The target is a transglutaminase-like superfamily protein from Pseudomonadota: MSRLTAFAGLTGVDRRLLVEAFATLLLIRIALHAWRLERLRKWAARPGTGTAPLERIVWAVRTASRHLPGTTCLCSALSLQRMLSSRGYGSALHIGVSRNGERFGAHAWLVRDGEVLIGEREAADYTFLTAWAAGDSSS

The starting antibody Fv, with its heavy chain (HC) and light chain (LC) each numbered sequentially: VH: EVQLVQSGAEVKKPGASVKVSCKASGYNSNGAGMHWVRQAPGQGLEWIGGIYPTLDDTIYRRKFQGRVTMTADTSTSTVYMELSSLRSEDTAVYYCARIKYSSLLYWGQGTLVTVSS VL: DVQVTQSPSSLSASVGDRVTITCRSSQSLQHKFGNYKLSWYLHKPGKAPQLLIYEASTRASGVPDRFSGSGSGTDFTLTISSLQPEDFATYYCMQLQDNQLTFGQGTKVEIK

Backbone model:
């Protein structure tokens, strides 16, 4: 099945969320270089009054991330946090580090109520360093 | 789709321990926390605790602290709940359930644990 | 600690009836972001519980639209607009707060 046929079969809500997810990923990719990190953190955590089912927002960001080359774990986690915050869903972006032998690595993942919403594949291999919260501190 | 398959029924004597397993399969099988809920005969649902393997964290209901231990083997996508110092009132069906969207979306089939002398 | 109380403890109803079950939390569920971490479950003997409603008012995938959830603060309601034969079961609300889960005591819906 082609990507055009799959896209055309989406609901209007899912289509708009997917377009928003692509736009948000691109914006944050630029903002990570162009803005102070403190400003970006505050913007990603700012609550809004939009509405959408939580699971469809997560789906949209995951899907857009997979189809956009060069998307980092931090960019994906921040983008999901921004889109969740705009619909009143709280979350915490976790940043962790690891040392596998002689190599040092960093990873970001987004948590809500103990659930890793994005970045979960390798999160268990990383030692928690800090978190950037949006809303209540439920993790 | 996530499926949770639990170990089989157990019969134990008072004072013993029981270890129930819960194996997850399907998409994102290690990505979310696993909670344990039981139902004693004639009673409602009771939360025991949860484990979040990707966060290396556990939380137990105060009633069970000191008697319950939850562990995970991420290589096999399996979570274990061990309850020690068993009493007859621990007779119940034990469920594992995976948290998703702040709720328990996926449930195991249940494991009957019977504590009798 | 949070306490969650359901009412009624049981009820009898006929197919086609409108059924309402309430859930009250001992603490307000208000959050800075204005959402609620309360969910509703259906449980039949011999089967695992089934999620019906999450975030107080969002139906889970595959749940018929006769099920609806509402409420805010400390008071929440599950409504079944037209009871069907498969809806006779025990219903539970559950609150999540600080990664802890608290179930209500349950409401048994029986055939009249």
């Amino acid at each position: 099945m082609s990507r055009l046929t799959a896209f055309a079969g989406l609901t209007g809500v899912d289509r708009r969320l997917l377009v928003e997810a692509f736009a948000t990923l691109l914006l944050i990719r630029i903002a990570l270089h162009a803005w102070r990190l403190e400003r970006l953190r505050k913007w990603a955590a700012r609550p809004g009054t939009g509405t959408a089912p939580l699971e469809r927002i997560v789906w949209a960001v995951r899907t857009a991330s997979r189809h956009l080359p060069g998307t980092t774990c931090l960019c994906s986690a921040l983008s999901l946090q921004r889109m969740l915050s705009s619909r009143g869903y709280g979350s915490a972006l976790h940043i962790g580090v690891s040392r596998n032998g002689e190599r040092f690595g960093a990873h970001a993942w987004l948590v809500r109520d103990g659930e890793v919403l994005i970045g979960e594949r390798e999160a268990a291999d990383y030692t928690f360093l800090t978190a950037w919260a949006a809303g209540d501190s439920s993790s | 789709e996530v499926q949770l398959v639990q170990s089989g029924a157990e019969v134990k004597k008072p004072g013993a321990s029981v270890k129930v397993s819960c194996k997850a399969s399907g998409y994102n099988s290690n990505g979310a926390g696993m909670h344990w809920v039981r139902q004693a005969p004639g009673q409602g649902l009771e939360w025991i605790g949860g484990i979040y393997p990707t966060l290396d964290d556990t939380i137990y209901r105060r009633k069970f602290q000191g008697r319950v231990t939850m562990t995970a083997d991420t290589s096999t996508s399996t979570v274990y709940m061990e309850l020690s110092s068993l009493r007859s009132e621990d007779t119940a069906v034990y469920y594992c359930a995976r948290i998703k969207y702040s709720s328990l979306l996926y449930w195991g089939q249940g494991t009957l644990v019977t504590v009798s002398s | 600690d949070v306490q969650v109380t359901q009412s009624p403890s049981s009820l009898s109803a006929s197919v086609g009836d409108r059924v309402t079950i309430t859930c009250r939390s001992s603490q307000s569920l208000q959050h800075k972001f204005g959402n609620y971490k309360l969910s509703w479950y259906l449980h039949k003997p011999g089967k695992a519980p089934q999620l019906l409603i999450y975030e107080a008012s969002t139906r889970a995938s595959g749940v018929p639209d006769r099920f609806s959830g509402s409420g805010s603060g400390t008071d929440f309601t599950l409504t079944i607009s037209s009871l069907q034969p498969e809806d006779f079961a025990t219903y539970y609300c559950m609150q999540l707060q600080d990664n802890q889960l608290t179930f209500g005591q349950g409401t048994k819906v029986e055939i009249k």

All structures and binding effects here are computed, and none has been measured.

The first mutant is HC L55D + LC N35R, in CDR-H2 and CDR-L1. The starting Fv, our reference, has no reliable placement on the target, so what Leu55 and Asn35 touch is unknown. With the pair introduced, predicted affinity falls. The mutant cannot be placed reliably either, which leaves no contacts to explain the drop.

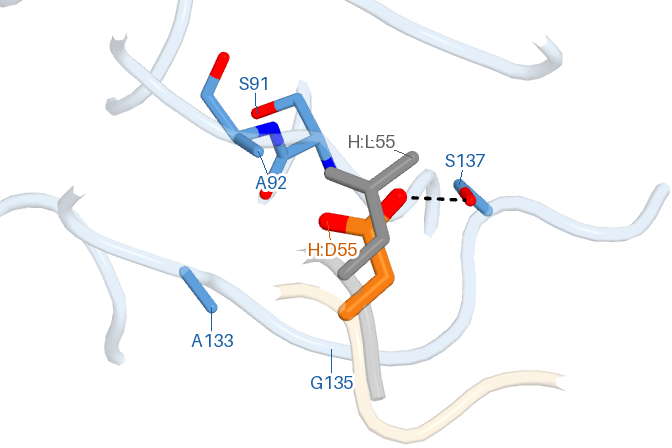
HC L55D near target Ser91, Ala92 and Ala133, with the old binder laid onto the new pose (old side chain gray, new one orange, target residues blue). In every panel, a dashed line is a polar contact in that particular model; only those that persist from model to model count as bonds in the text.

HC Y101R swaps an aromatic ring in CDR-H3, its partners also unknown, for a flexible, positively charged side chain. The change seems to hurt predicted binding. The pose stays uncertain, so it is only a guess that the ring is missed.

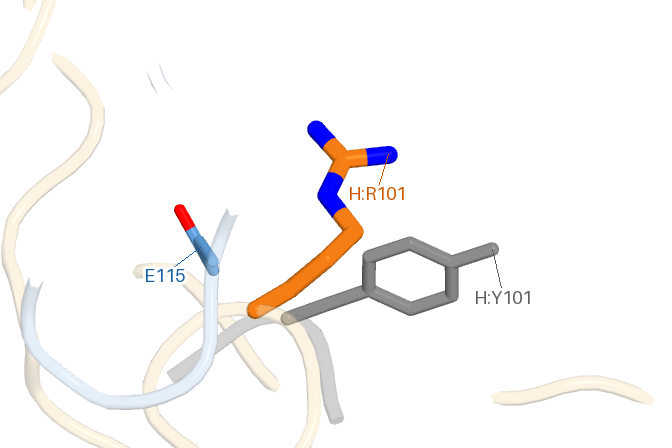
HC Y101R and target Glu115, with the old binder superimposed on the new pose.

LC K37Q + E55Q neutralizes one charge in CDR-L1 and one in CDR-L2, neither with assignable contacts in the reference. The pair appears to impair modelled binding. Losing useful charges is a plausible cause, but there is no trustworthy pose to check it against.

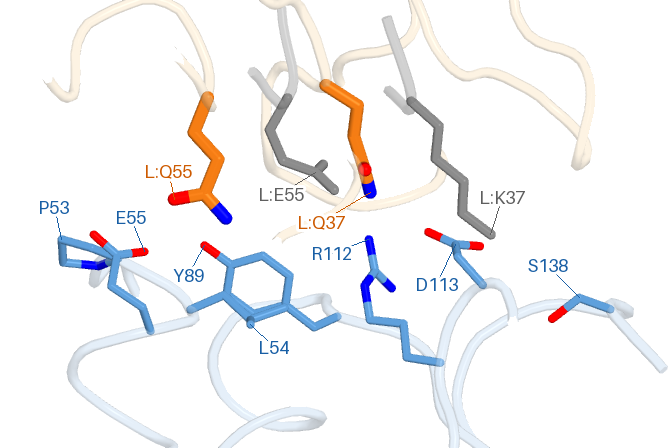
LC K37Q + E55Q with target residues including Tyr89, Arg112 and Asp113.

LC K37Y changes that same lysine alone, this time to an aromatic residue. Next to the reference, this mutant is predicted to bind worse, again without a settled pose. Both mutants lacking Lys37 lose ground, which suggests that its charge is useful. The starting Fv remains the reference.

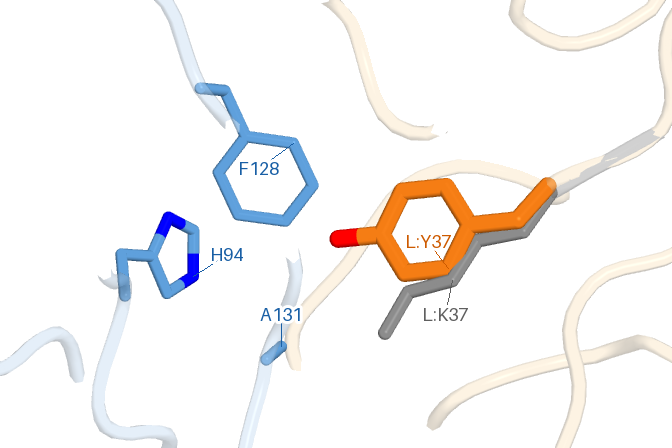
LC K37Y with target His94, Phe128 and Ala131, the old binder overlaid on the new pose.

HC K100R keeps the positive charge of a CDR-H3 lysine whose contacts are undefined. Against the target, this mutant is predicted to perform far better than the reference. The complex now has a well-defined pose, in which HC Arg100 forms a salt bridge with target Glu115, a strand residue. Since the charge is unchanged, geometry is the likely reason: arginine reaches farther, and its flat guanidinium group can offer a carboxylate two hydrogen bonds. This mutant becomes the reference.

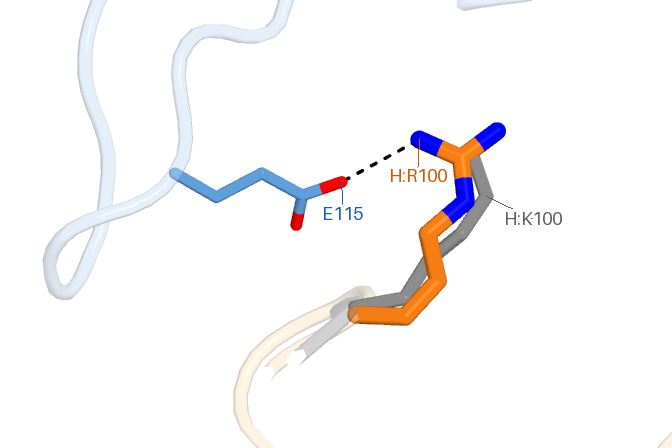
HC K100R beside target Glu115.

Next comes HC G33R + Y101F. Gly33, in CDR-H1, makes a backbone-to-backbone hydrogen bond with target Gly114. HC Tyr101 lies against the target's helical Leu54, Glu55 and Val58 and its strand residue Leu117, while its backbone hydrogen-bonds to Glu115. So, mutant versus reference: the mutant is predicted to bind tighter.

HC Arg33 keeps the backbone bond and also rests against Gly114, and HC Phe101 retains all the tyrosine's contacts. Elsewhere, HC Thr54 meets target Ala124, and LC Asn99 bonds to the backbones of target Gly114 and Ser139. HC Tyr52 loses its packing with Gly114, and LC Tyr54 its hydrogen bond to target Glu55. Added packing at 33 or a less polar ring on a largely greasy patch could account for the gain, but neither is tested alone. Both substitutions carry forward.

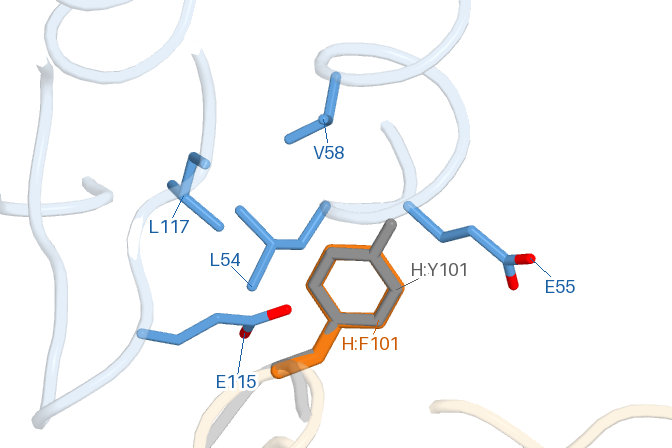
HC Y101F among target Leu54, Glu55, Val58, Glu115 and Leu117.

In HC L55Y + LC Y54N, the outgoing leucine has no consistent target contact, and the framework tyrosine only grazes target Glu55. With these introduced, computed affinity rises. HC Tyr55 brushes target Trp109, Ala123, Tyr126 and Phe128, LC Asn54 holds no lasting contact, and HC Thr54 loses its packing with Ala124. A ring may suit that aromatic patch, though such light contacts explain the gain poorly. The pair joins the reference.

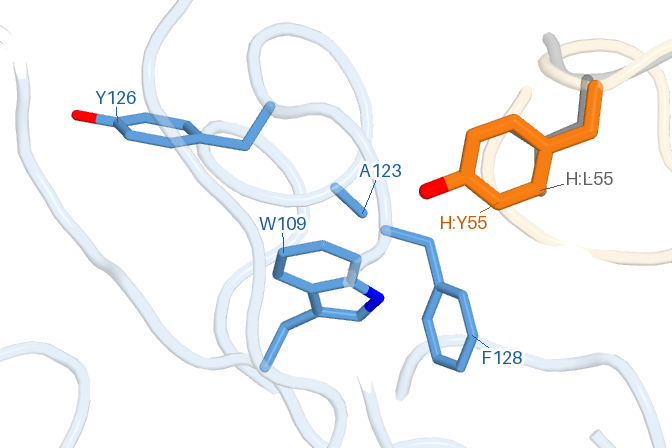
HC L55Y with target Trp109, Ala123, Tyr126 and Phe128.

HC I99S + LC D98N alters both CDR3 loops. HC Ile99 lightly touches target Asp113 and Glu115, while LC Asp98 sits near the like charge of target Asp136. The change seems to hurt predicted binding badly.

LC Asn98 sheds the repulsion but finds no steady partner, and HC Ser99 only skims Glu115. Three other contacts with the target disappear: HC Arg33's packing with Gly114, HC Ser102's hydrogen bond to Arg112, and LC Asn99's bond to the Gly114 backbone. The bulky isoleucine may brace CDR-H3, or the aspartate may help shape CDR-L3. This mutant cannot separate the two, and both substitutions are dropped.

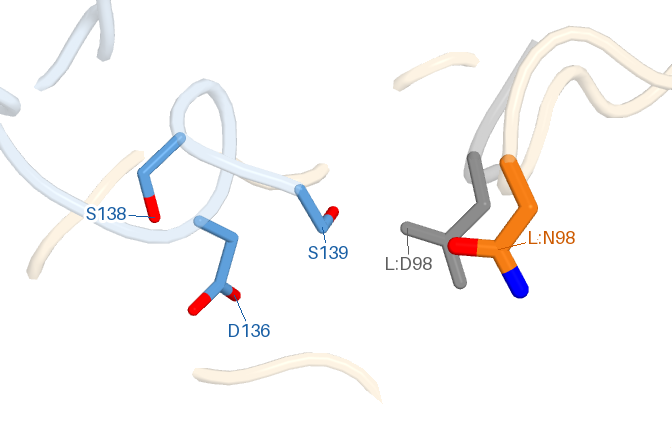
LC D98N with target Asp136, Ser138 and Ser139.

HC S102W + LC F33Y enlarges two contact residues. Ser102, in CDR-H3, hydrogen-bonds to target Arg112 and Asp113 and sits against the latter. Phe33, in CDR-L1, nestles among target Pro47, Ser85, Gly88, Tyr89, Gly90, Ala134 and Gly135, mostly loop residues. The pair appears to impair modelled binding severely, and the Fv no longer has a dependable pose. Tryptophan may be too large for the serine's polar niche, and a hydroxyl may be hard to accommodate around the phenylalanine. Either could be responsible, and neither is kept.

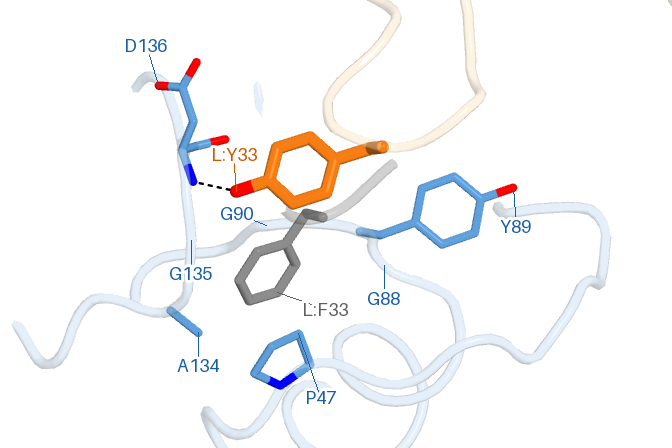
LC F33Y with target residues including Pro47, Gly88, Tyr89, Gly90 and Ala134.

HC Y55W puts a larger ring where the tyrosine brushes target Trp109, Ala123, Tyr126 and Phe128. Next to the reference, the mutant is expected to bind about equally well. HC Trp55 presses against target Trp109, Val116 and Ala123, while HC Tyr52 and Thr54 regain their packing with Gly114 and Ala124. The extra contact brings no clear benefit, perhaps because fitting the indole has its own cost. Tyr55 stays.

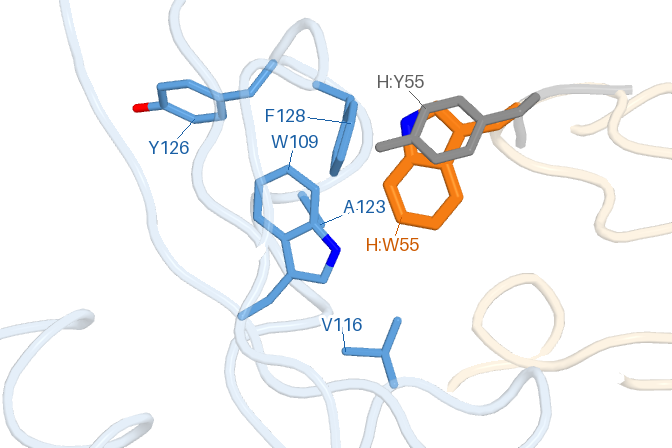
HC Y55W with target Trp109, Val116, Ala123, Tyr126 and Phe128.

HC Y52F + T54L removes two hydroxyls from CDR-H2. Tyr52 makes glancing contact with target Gly114, Val116 and Ala123, and Thr54 with target Ala123 and Ala124. Against the target, this mutant performs better than the reference in the prediction.

HC Phe52 now rests on Gly114, and HC Leu54 covers both helical alanines. The unchanged HC Tyr55 gains hydrogen bonds to target His94 and Trp109, plus packing against His94. Nonpolar side chains probably suit this glycine and alanine surface and may seat the whole loop better. Since Y55W also restores contact with Gly114 and Ala124 without a gain, those two contacts alone are unlikely to be the explanation. Both substitutions enter the reference.

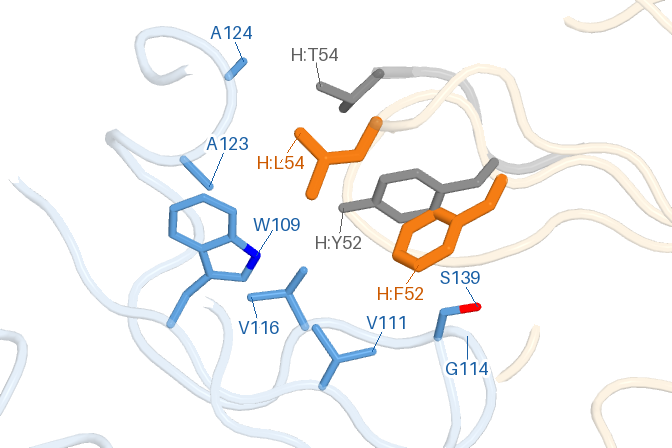
HC Y52F + T54L with target residues including Trp109, Gly114, Val116, Ala123 and Ala124.

LC N35S shortens an asparagine that hydrogen-bonds to target Arg112 and the Gly88 backbone and leans on Tyr89. So, mutant versus reference: predicted binding is about the same. LC Ser35 preserves the Gly88 and Tyr89 contacts but loses the bond to Arg112, suggesting that this bond adds little. The reference keeps Asn35.

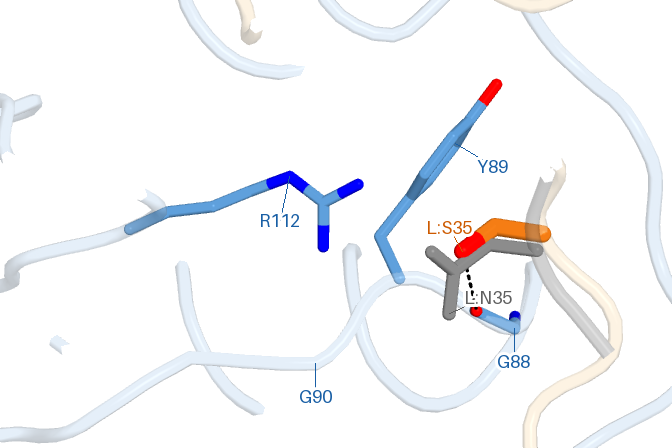
LC N35S with target Gly88, Tyr89, Gly90 and Arg112.

HC N28R + F101Y changes a CDR-H1 asparagine lying against target Glu120 and returns the hydroxyl to the ring on target Leu54, Glu55, Val58 and Leu117. With both introduced, predicted affinity holds roughly steady. HC Arg28 has no stable partner, HC Tyr101 keeps the same packing and backbone bond to Glu115, and LC Asn35 gains a bond to the backbone of target Arg87. Unless opposing effects cancel, neither the Glu120 contact nor the hydroxyl matters much. The reference is unchanged.

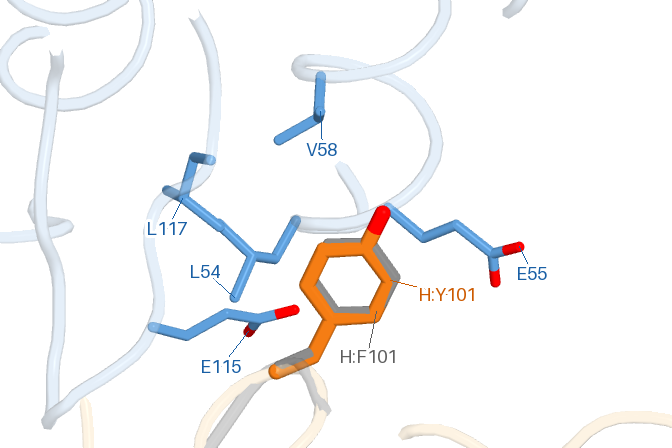
HC F101Y among target Leu54, Glu55, Val58, Glu115 and Leu117.

HC F101M + LC N35H replaces the ring on that same patch, along with the asparagine contacting target Gly88, Tyr89 and Arg112. The change seems to do essentially nothing to computed binding. HC Met101 reproduces the phenylalanine's contacts. LC His35 bonds to the target's Arg87 backbone and lies against Gly88 and Tyr89. Position 101 therefore probably needs hydrophobic bulk more than aromaticity, which also fits arginine's poorer showing there. Neither substitution is carried forward.

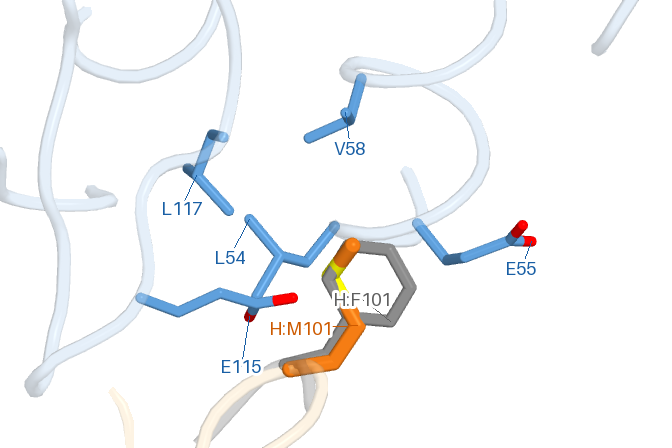
HC F101M among target Leu54, Glu55, Val58, Glu115 and Leu117.

The best design overall is HC G33R + Y52F + T54L + L55Y + K100R + Y101F with LC Y54N, which has a confidently modelled interface and is predicted to bind far better than the start: VH: EVQLVQSGAEVKKPGASVKVSCKASGYNSNGARMHWVRQAPGQGLEWIGGIFPLYDDTIYRRKFQGRVTMTADTSTSTVYMELSSLRSEDTAVYYCARIRFSSLLYWGQGTLVTVSS VL: DVQVTQSPSSLSASVGDRVTITCRSSQSLQHKFGNYKLSWYLHKPGKAPQLLINEASTRASGVPDRFSGSGSGTDFTLTISSLQPEDFATYYCMQLQDNQLTFGQGTKVEIK

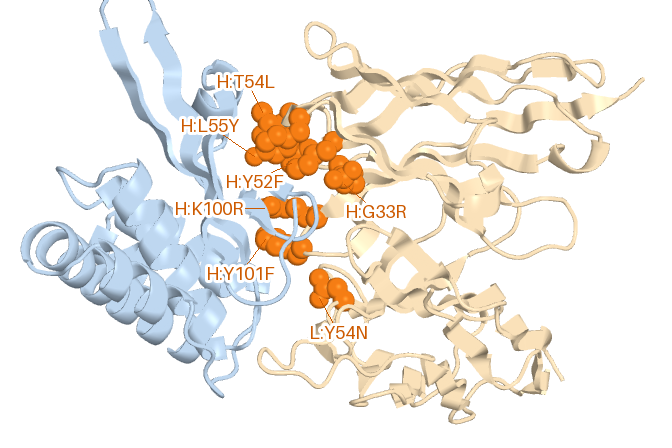
The whole final complex, target pale blue and binder pale orange, with side chains that differ from the start as orange spheres.

The predictions favor a binder that grips the target from Arg112 to Leu117 with matched charges: HC Arg100 to target Glu115, LC Lys37 to Asp113, and LC Glu55 to Arg112. Arginine at HC 100 has the clearest support, with a large gain on its own. Hydrogen bonds from the small, polar HC Ser102, from LC Asn99 and from the backbones of HC Gly31 and Arg33 line the same stretch.

Around it, they favor hydrophobic bulk at HC 101, where Phe, Tyr and Met all seem acceptable, and the nonpolar HC Phe52 and Leu54 together. HC 55 takes Tyr or Trp beside target Trp109, and LC Phe33 fills the site around target Tyr89. LC 35 looks more forgiving, accepting Asn, Ser or His.

They disfavor arginine at HC 101 and the tested replacements of LC Lys37. The pairs HC L55D + LC N35R and, especially, HC I99S + LC D98N and HC S102W + LC F33Y are also predicted to weaken binding, though the responsible substitution in each remains unresolved.